# A nanobody against an ArsR-type helix-turn-helix protein

The nanobody covered a mostly helical surface on an HTH arsR-type domain-containing protein from Micromonosporaceae. One helix presented leucine, arginine, serine, methionine and glycine, with a second helical stretch and adjoining loops beside it. All structures and binding outcomes here came from computation, not from experiment.

Target sequence: MHERPSGTPPAAETTFALAGAFRALGDPVRLRLLSMIAGAPGGEICVCDLTPAFDLSGPTISHHLRTLREAGLVEAERRASWVYYRPRPEALHRLAEFLQAAEDATSATVH

Starting nanobody: QVQLQESGGGLVQPGGSLRLSCAASGTTIKNANLGWYRQAPGKERELVASIFLGDLASYAESVEGRFTISRDNVKNTLYLQMNSLKPEDTAMYYCRDWNTDSWGQGTQVTVSS

Residues are numbered sequentially along each chain, not by an antibody scheme. Each candidate carried one edit to the current lead, initially the starting nanobody, and was compared with that lead.

## CDR2 and CDR3 along the Ser35 helix

The first candidate had histidine in place of the binder's Leu53, a CDR2 residue that rested against target Ser35 and hydrogen-bonded to it through its backbone. The modelled interaction got weaker. No reliable binding arrangement emerged. Histidine has the same backbone, so its more polar ring was the likely problem.

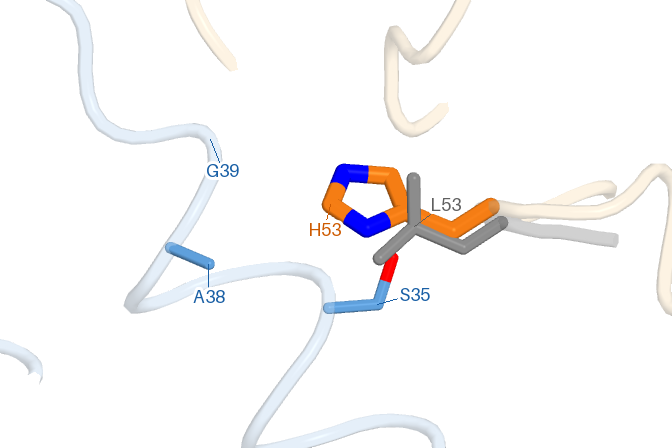
Histidine in place of Leu53 near target Ser35, Ala38 and Gly39, with the old side chain gray, the new one orange and target residues blue. Here and below, any dashes link polar atoms that lie close in one sampled model; the text goes by what most predictions agree on, which may be fewer bonds.

Next came leucine in place of the binder's Phe52, whose ring lay across target Arg32, Ser35 and Met36. This candidate ranked lower, and its position on the target was uncertain. Leucine kept the hydrophobicity but perhaps lacked the flat face needed to span those residues.

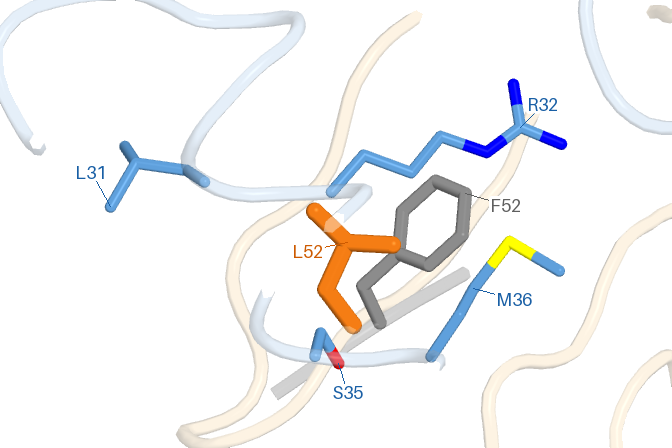
Leucine in place of Phe52, with target Leu31, Arg32, Ser35 and Met36.

In CDR3, glycine went in place of Asn99, which touched target Gly39. Predicted affinity decreased, and the complex could not be modelled with confidence. Removing the side chain may have left a gap or loosened the loop.

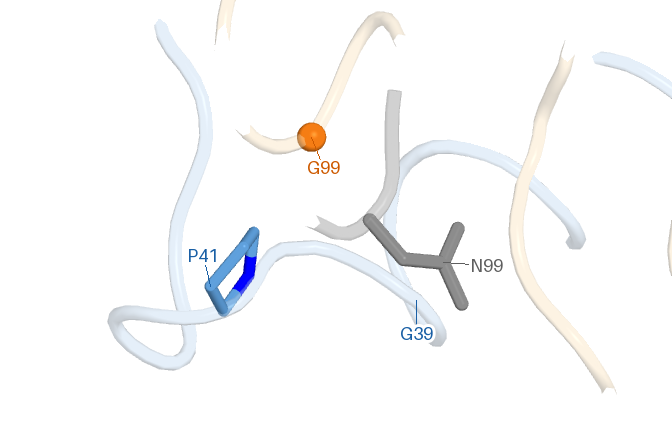
Glycine in place of Asn99, near target Gly39 and Pro41.

Tyrosine was then tried in place of Leu53, the binder residue bonded through its backbone to target Ser35. The modelled interface deteriorated. With no dependable placement to inspect, I could only infer that a rigid ring suited this spot less well than leucine.

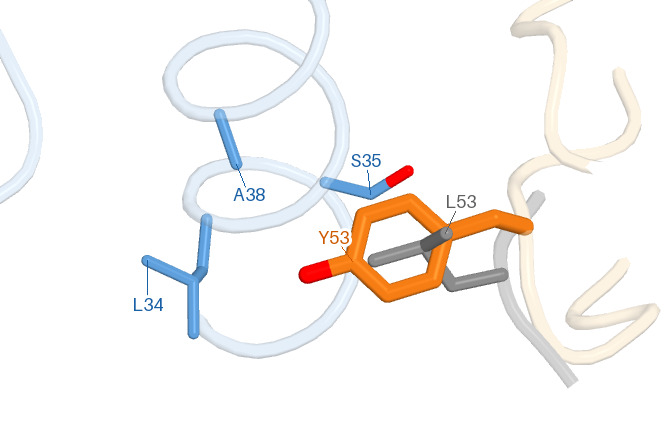
Tyrosine in place of Leu53, with target Leu34, Ser35 and Ala38.

## CDR3 near Pro41, and the contacts along the helix

Another candidate had tyrosine in place of Asp101, a CDR3 residue with no lasting target contact. The modelled interaction got stronger, and this became the current lead. Tyr101 reached Pro41 in a target loop, probably gaining from the way aromatic rings stack against proline.

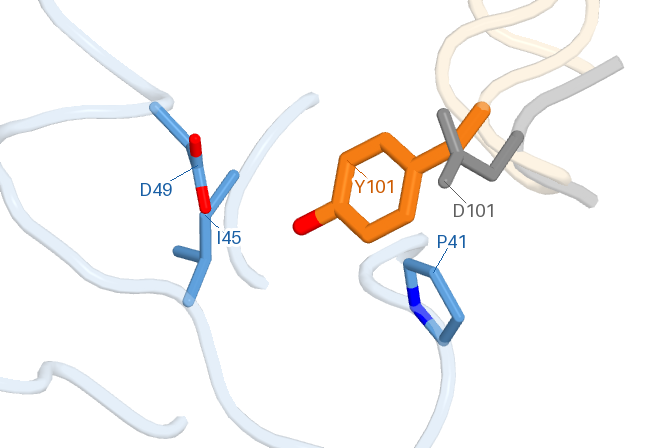
Tyrosine in place of Asp101, with target Pro41, Ile45 and Asp49.

Threonine in place of the binder's Phe52 removed the ring covering target Arg32, Ser35 and Met36. Predicted affinity decreased sharply, with no convincing bound arrangement. A short, partly polar side chain presumably left much of that patch uncovered.

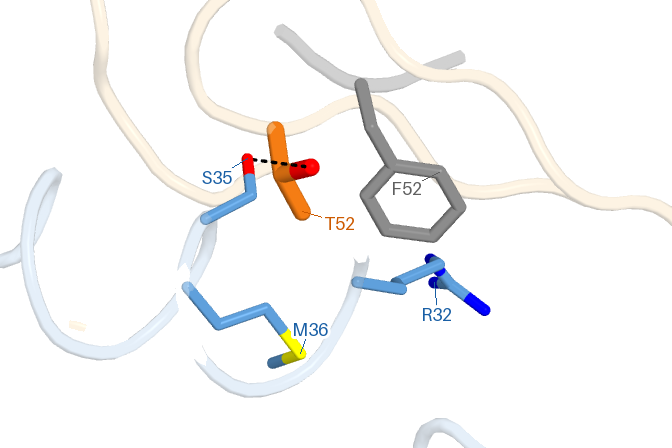
Threonine in place of Phe52, facing target Arg32, Ser35 and Met36.

Aspartate in place of the binder's Asn99 changed the amide beside target Gly39 into a carboxylate. The candidate ranked far lower and could not be placed reliably. Since the shape hardly changed, the likely cause was the added charge or the loss of a hydrogen-bond donor.

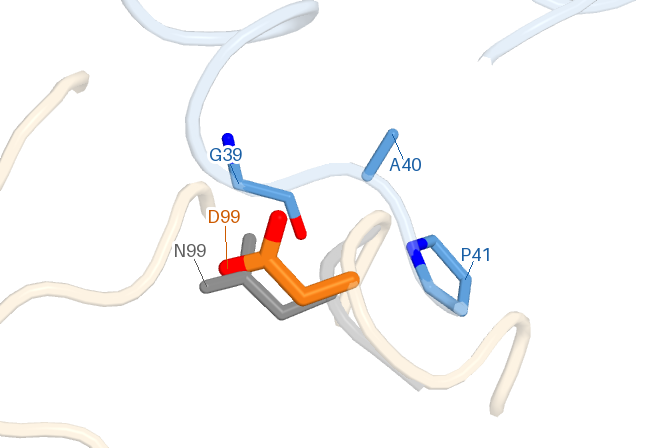
Aspartate in place of Asn99, overlaid on the earlier design's pose, with target Gly39, Ala40 and Pro41.

In CDR1, methionine went in place of Asn33, which hydrogen-bonded to both the side chain and backbone of target Ser35 and also touched Met36. The edit was predicted to be very harmful, leaving the binding geometry unresolved. Methionine's side chain probably could not replace those bonds.

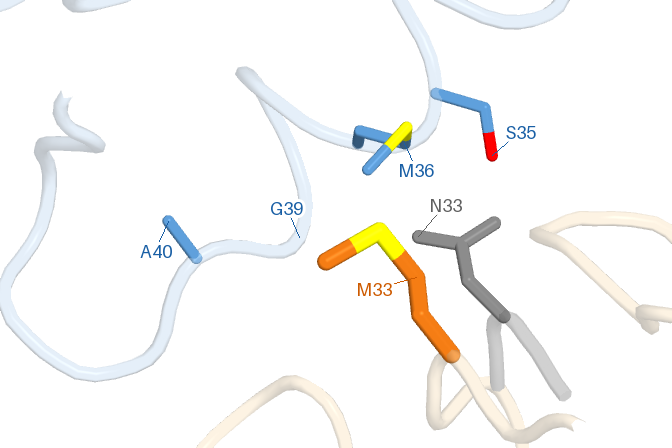
Methionine in place of Asn33, with target Ser35, Met36, Gly39 and Ala40.

## CDR2 at Leu31, and the neighbourhood of Ser35

Methionine was tried in place of the binder's Leu56, which leaned on target Leu31. The modelled interface improved greatly, and Met56 joined Tyr101 in the current lead. It still touched Leu31, so the contacts alone did not explain the gain. An unbranched, flexible chain may have fitted more closely.

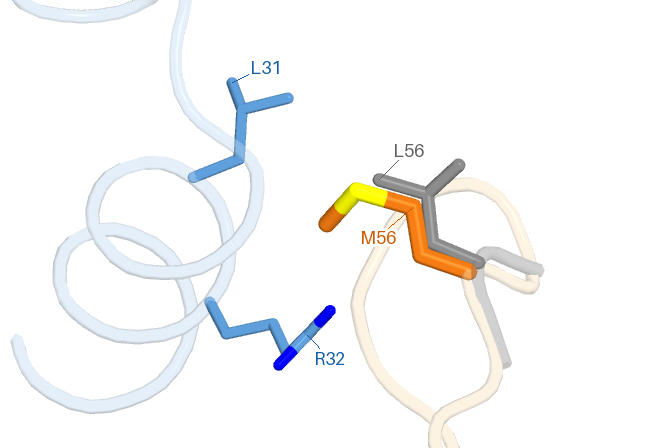
Methionine in place of Leu56, beside target Leu31 and Arg32.

On this lead, methionine again went in place of Asn33, the binder's hydrogen-bonding partner for target Ser35. The modelled interaction got much weaker, and no trustworthy complex resulted. Met56 evidently did not compensate for removing the amide.

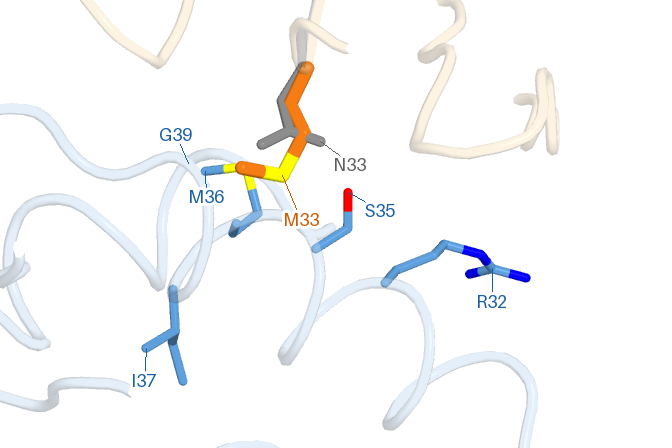
Methionine in place of Asn33, overlaid on the earlier design's pose, with target Arg32, Ser35, Met36 and Gly39.

The following candidate had isoleucine in place of the binder's Met56, which contacted target Leu31. It ranked far lower. Ile56 touched both Leu31 and target Arg32, but the binder's Tyr101 lost a contact it had been making with target Asp49. Branching next to the backbone may have shifted how the whole nanobody sat.

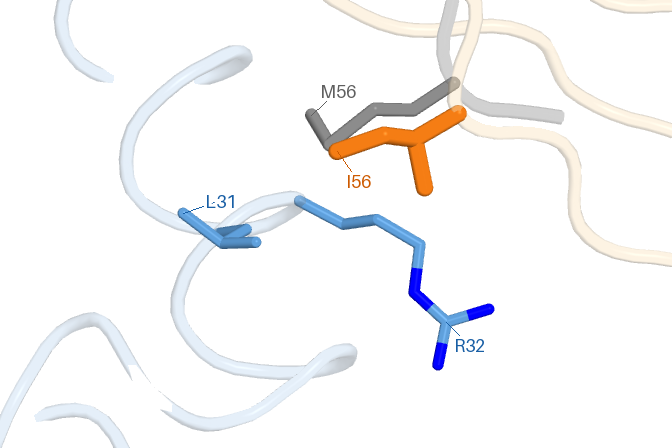
Isoleucine in place of Met56, beside target Leu31 and Arg32.

Lysine went in place of the binder's Leu53, which sat against target Ser35. Predicted affinity decreased steeply, and the docking became uncertain. Together with histidine and tyrosine, this suggested a preference for a compact, nonpolar side chain.

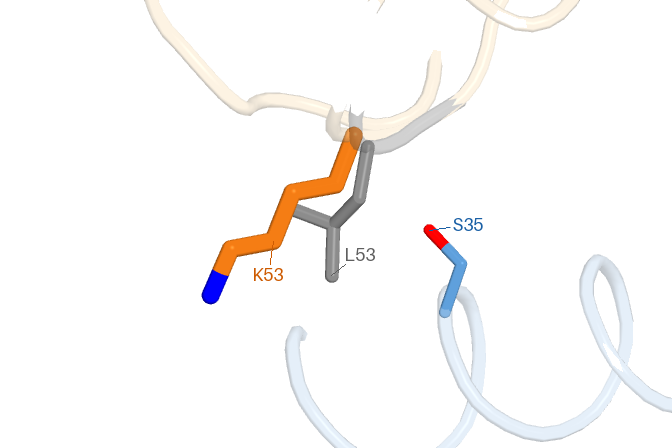
Lysine in place of Leu53, overlaid on the earlier design's pose, with target Ser35.

Glutamine in place of the binder's Asn33 lengthened the side chain bonded to target Ser35 by one carbon. The modelled interface deteriorated badly, with no well-defined bound position. The amide was retained, so reach apparently mattered too. Like methionine, glutamine may have been too long.

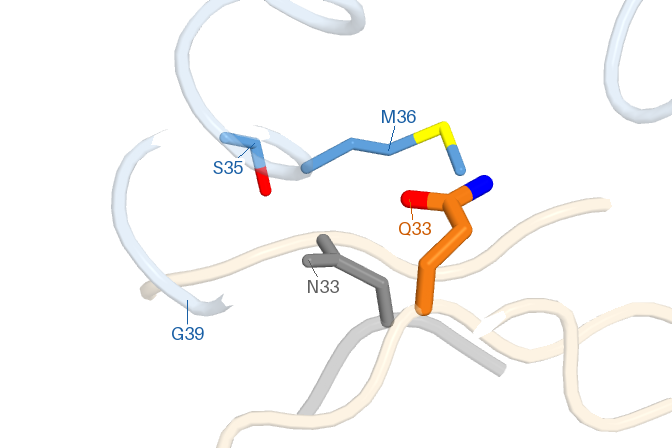
Glutamine in place of Asn33, with target Ser35, Met36 and Gly39.

## The aromatic contacts and the surrounding loops

Tyrosine was put in place of Trp98, the CDR3 residue lying against target Met36 and Ala53. Predicted affinity increased, and the edit was carried forward. Tyr98 kept both contacts. Elsewhere, the binder's Leu47 met target Ala53 and Asp55, and its Ser50 hydrogen-bonded to the backbone of that alanine. The smaller ring may have let the nanobody settle closer.

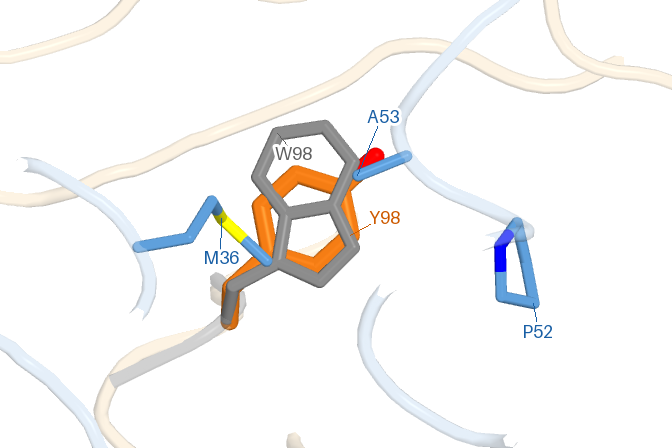
Tyrosine in place of Trp98, with target Met36, Pro52 and Ala53.

Aspartate in place of the binder's Tyr101, which touched target Pro41, restored the starting residue. The modelled interaction got weaker. Asp101 held no consistent contact, and the binder's Leu47 lost touch with target Asp55. Besides lacking a ring, aspartate may have been disfavored by the nearby target acids Glu44 and Asp49.

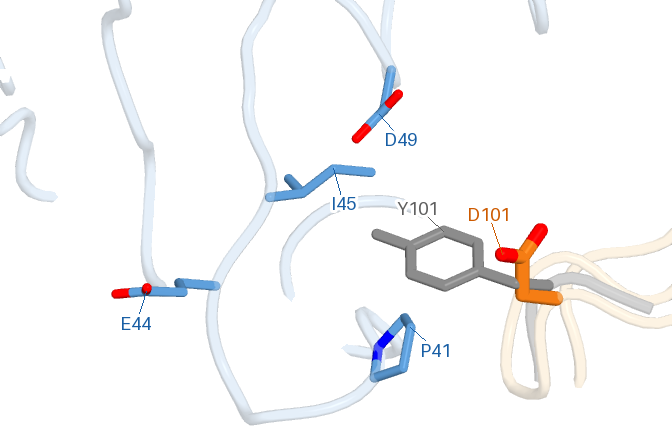
Aspartate in place of Tyr101, with target Pro41, Glu44, Ile45 and Asp49.

Asparagine went in place of the binder's Phe52, which by now touched target Phe54 as well as Arg32, Ser35 and Met36. This was predicted to be strongly harmful, and no credible arrangement was found. As with leucine and threonine, losing the broad ring was the probable cause.

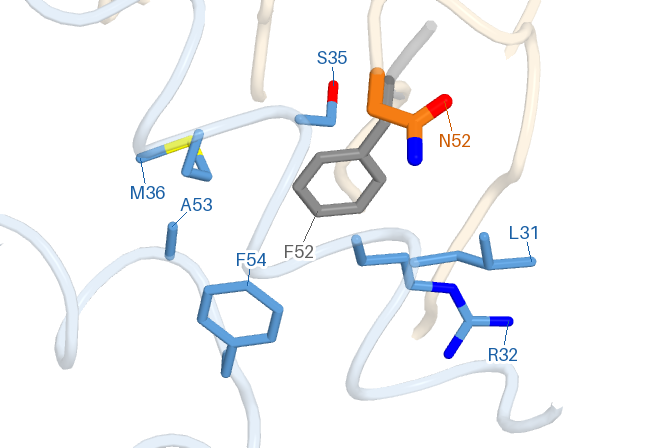
Asparagine in place of Phe52, overlaid on the earlier design's pose, with target Arg32, Ser35, Met36 and Phe54.

Leucine was tried in place of Tyr101, the binder's contact with target Pro41. The candidate ranked lower. Leu101 still touched the proline, which suggested that tyrosine's flat ring or hydroxyl offered more than nonpolar contact alone.

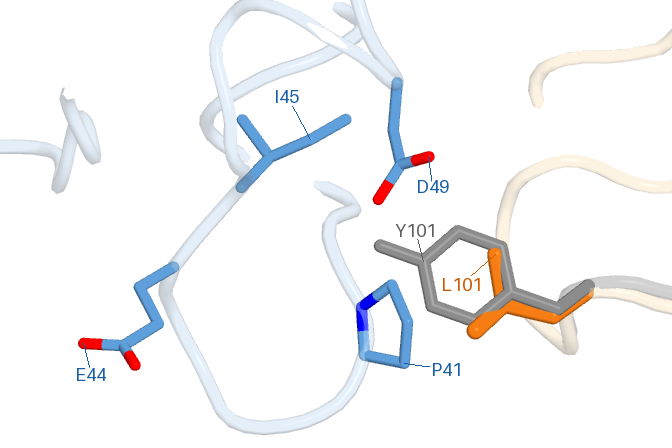
Leucine in place of Tyr101, with target Pro41, Glu44, Ile45 and Asp49.

Tryptophan in place of the binder's Asn99 put a bulky ring where the amide had met target Gly39. The modelled interaction got far weaker, and the nanobody had no dependable placement. Crowding was plausible here, and the three replacements together pointed to a small, neutral, polar side chain.

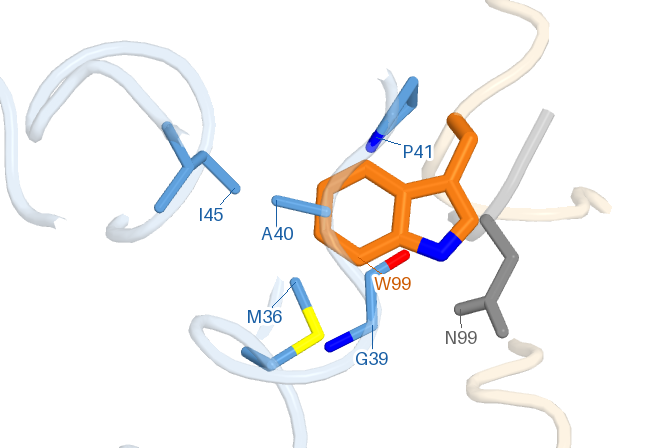
Tryptophan in place of Asn99, overlaid on the earlier design's pose, with target Met36, Gly39, Pro41 and Ile45.

In CDR2, leucine went in place of Gly54, which had no persistent contact with the target. The modelled interface improved, and the edit was kept. Leu54 made no lasting contact either, so the contacts did not account for the result. Replacing glycine might have stiffened the loop.

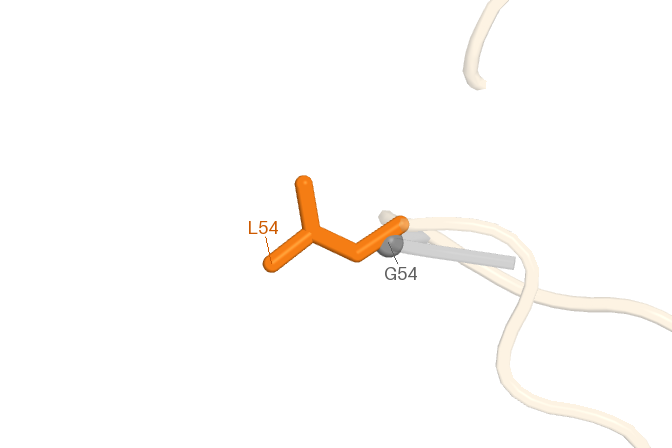
Leucine in place of Gly54, with no target residue close enough to be drawn.

## The assembled interface

The best design overall carried Leu54, Met56, Tyr98 and Tyr101. It ranked far higher than the starting nanobody, and its interface was predicted with confidence.

Final nanobody: QVQLQESGGGLVQPGGSLRLSCAASGTTIKNANLGWYRQAPGKERELVASIFLLDMASYAESVEGRFTISRDNVKNTLYLQMNSLKPEDTAMYYCRDYNTYSWGQGTQVTVSS

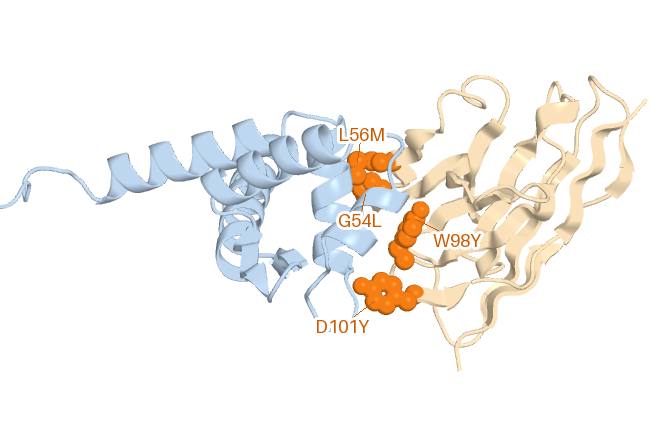
The whole final complex, with the target pale blue, the binder pale orange and side chains that differ from the start as orange spheres.

## What this target wants from a binder

The predictions favor a binder centered on the target's Ser35 helix. On the binder, that means a short amide at 33 to hydrogen-bond with Ser35, an aromatic ring at 52 over Arg32 and Met36, leucine at 53, and a small neutral amide at 99 against Gly39.

Around this core, they favor flexible methionine at 56 against target Leu31 and Arg32, tyrosine at 98 against Met36 and Ala53, and tyrosine at 101 against Pro41 and Asp49. Leucine at 54 was preferred to glycine for reasons that stayed unclear. The binder's Tyr37, Leu47, Ser50 and Glu61 also met the target from Pro52 to Asp55, though these positions were never varied.

The predictions argue against longer side chains at binder position 33, loss of the ring at 52 or 101, rings or positive charge at 53, isoleucine at 56, and glycine, negative charge or bulk at 99.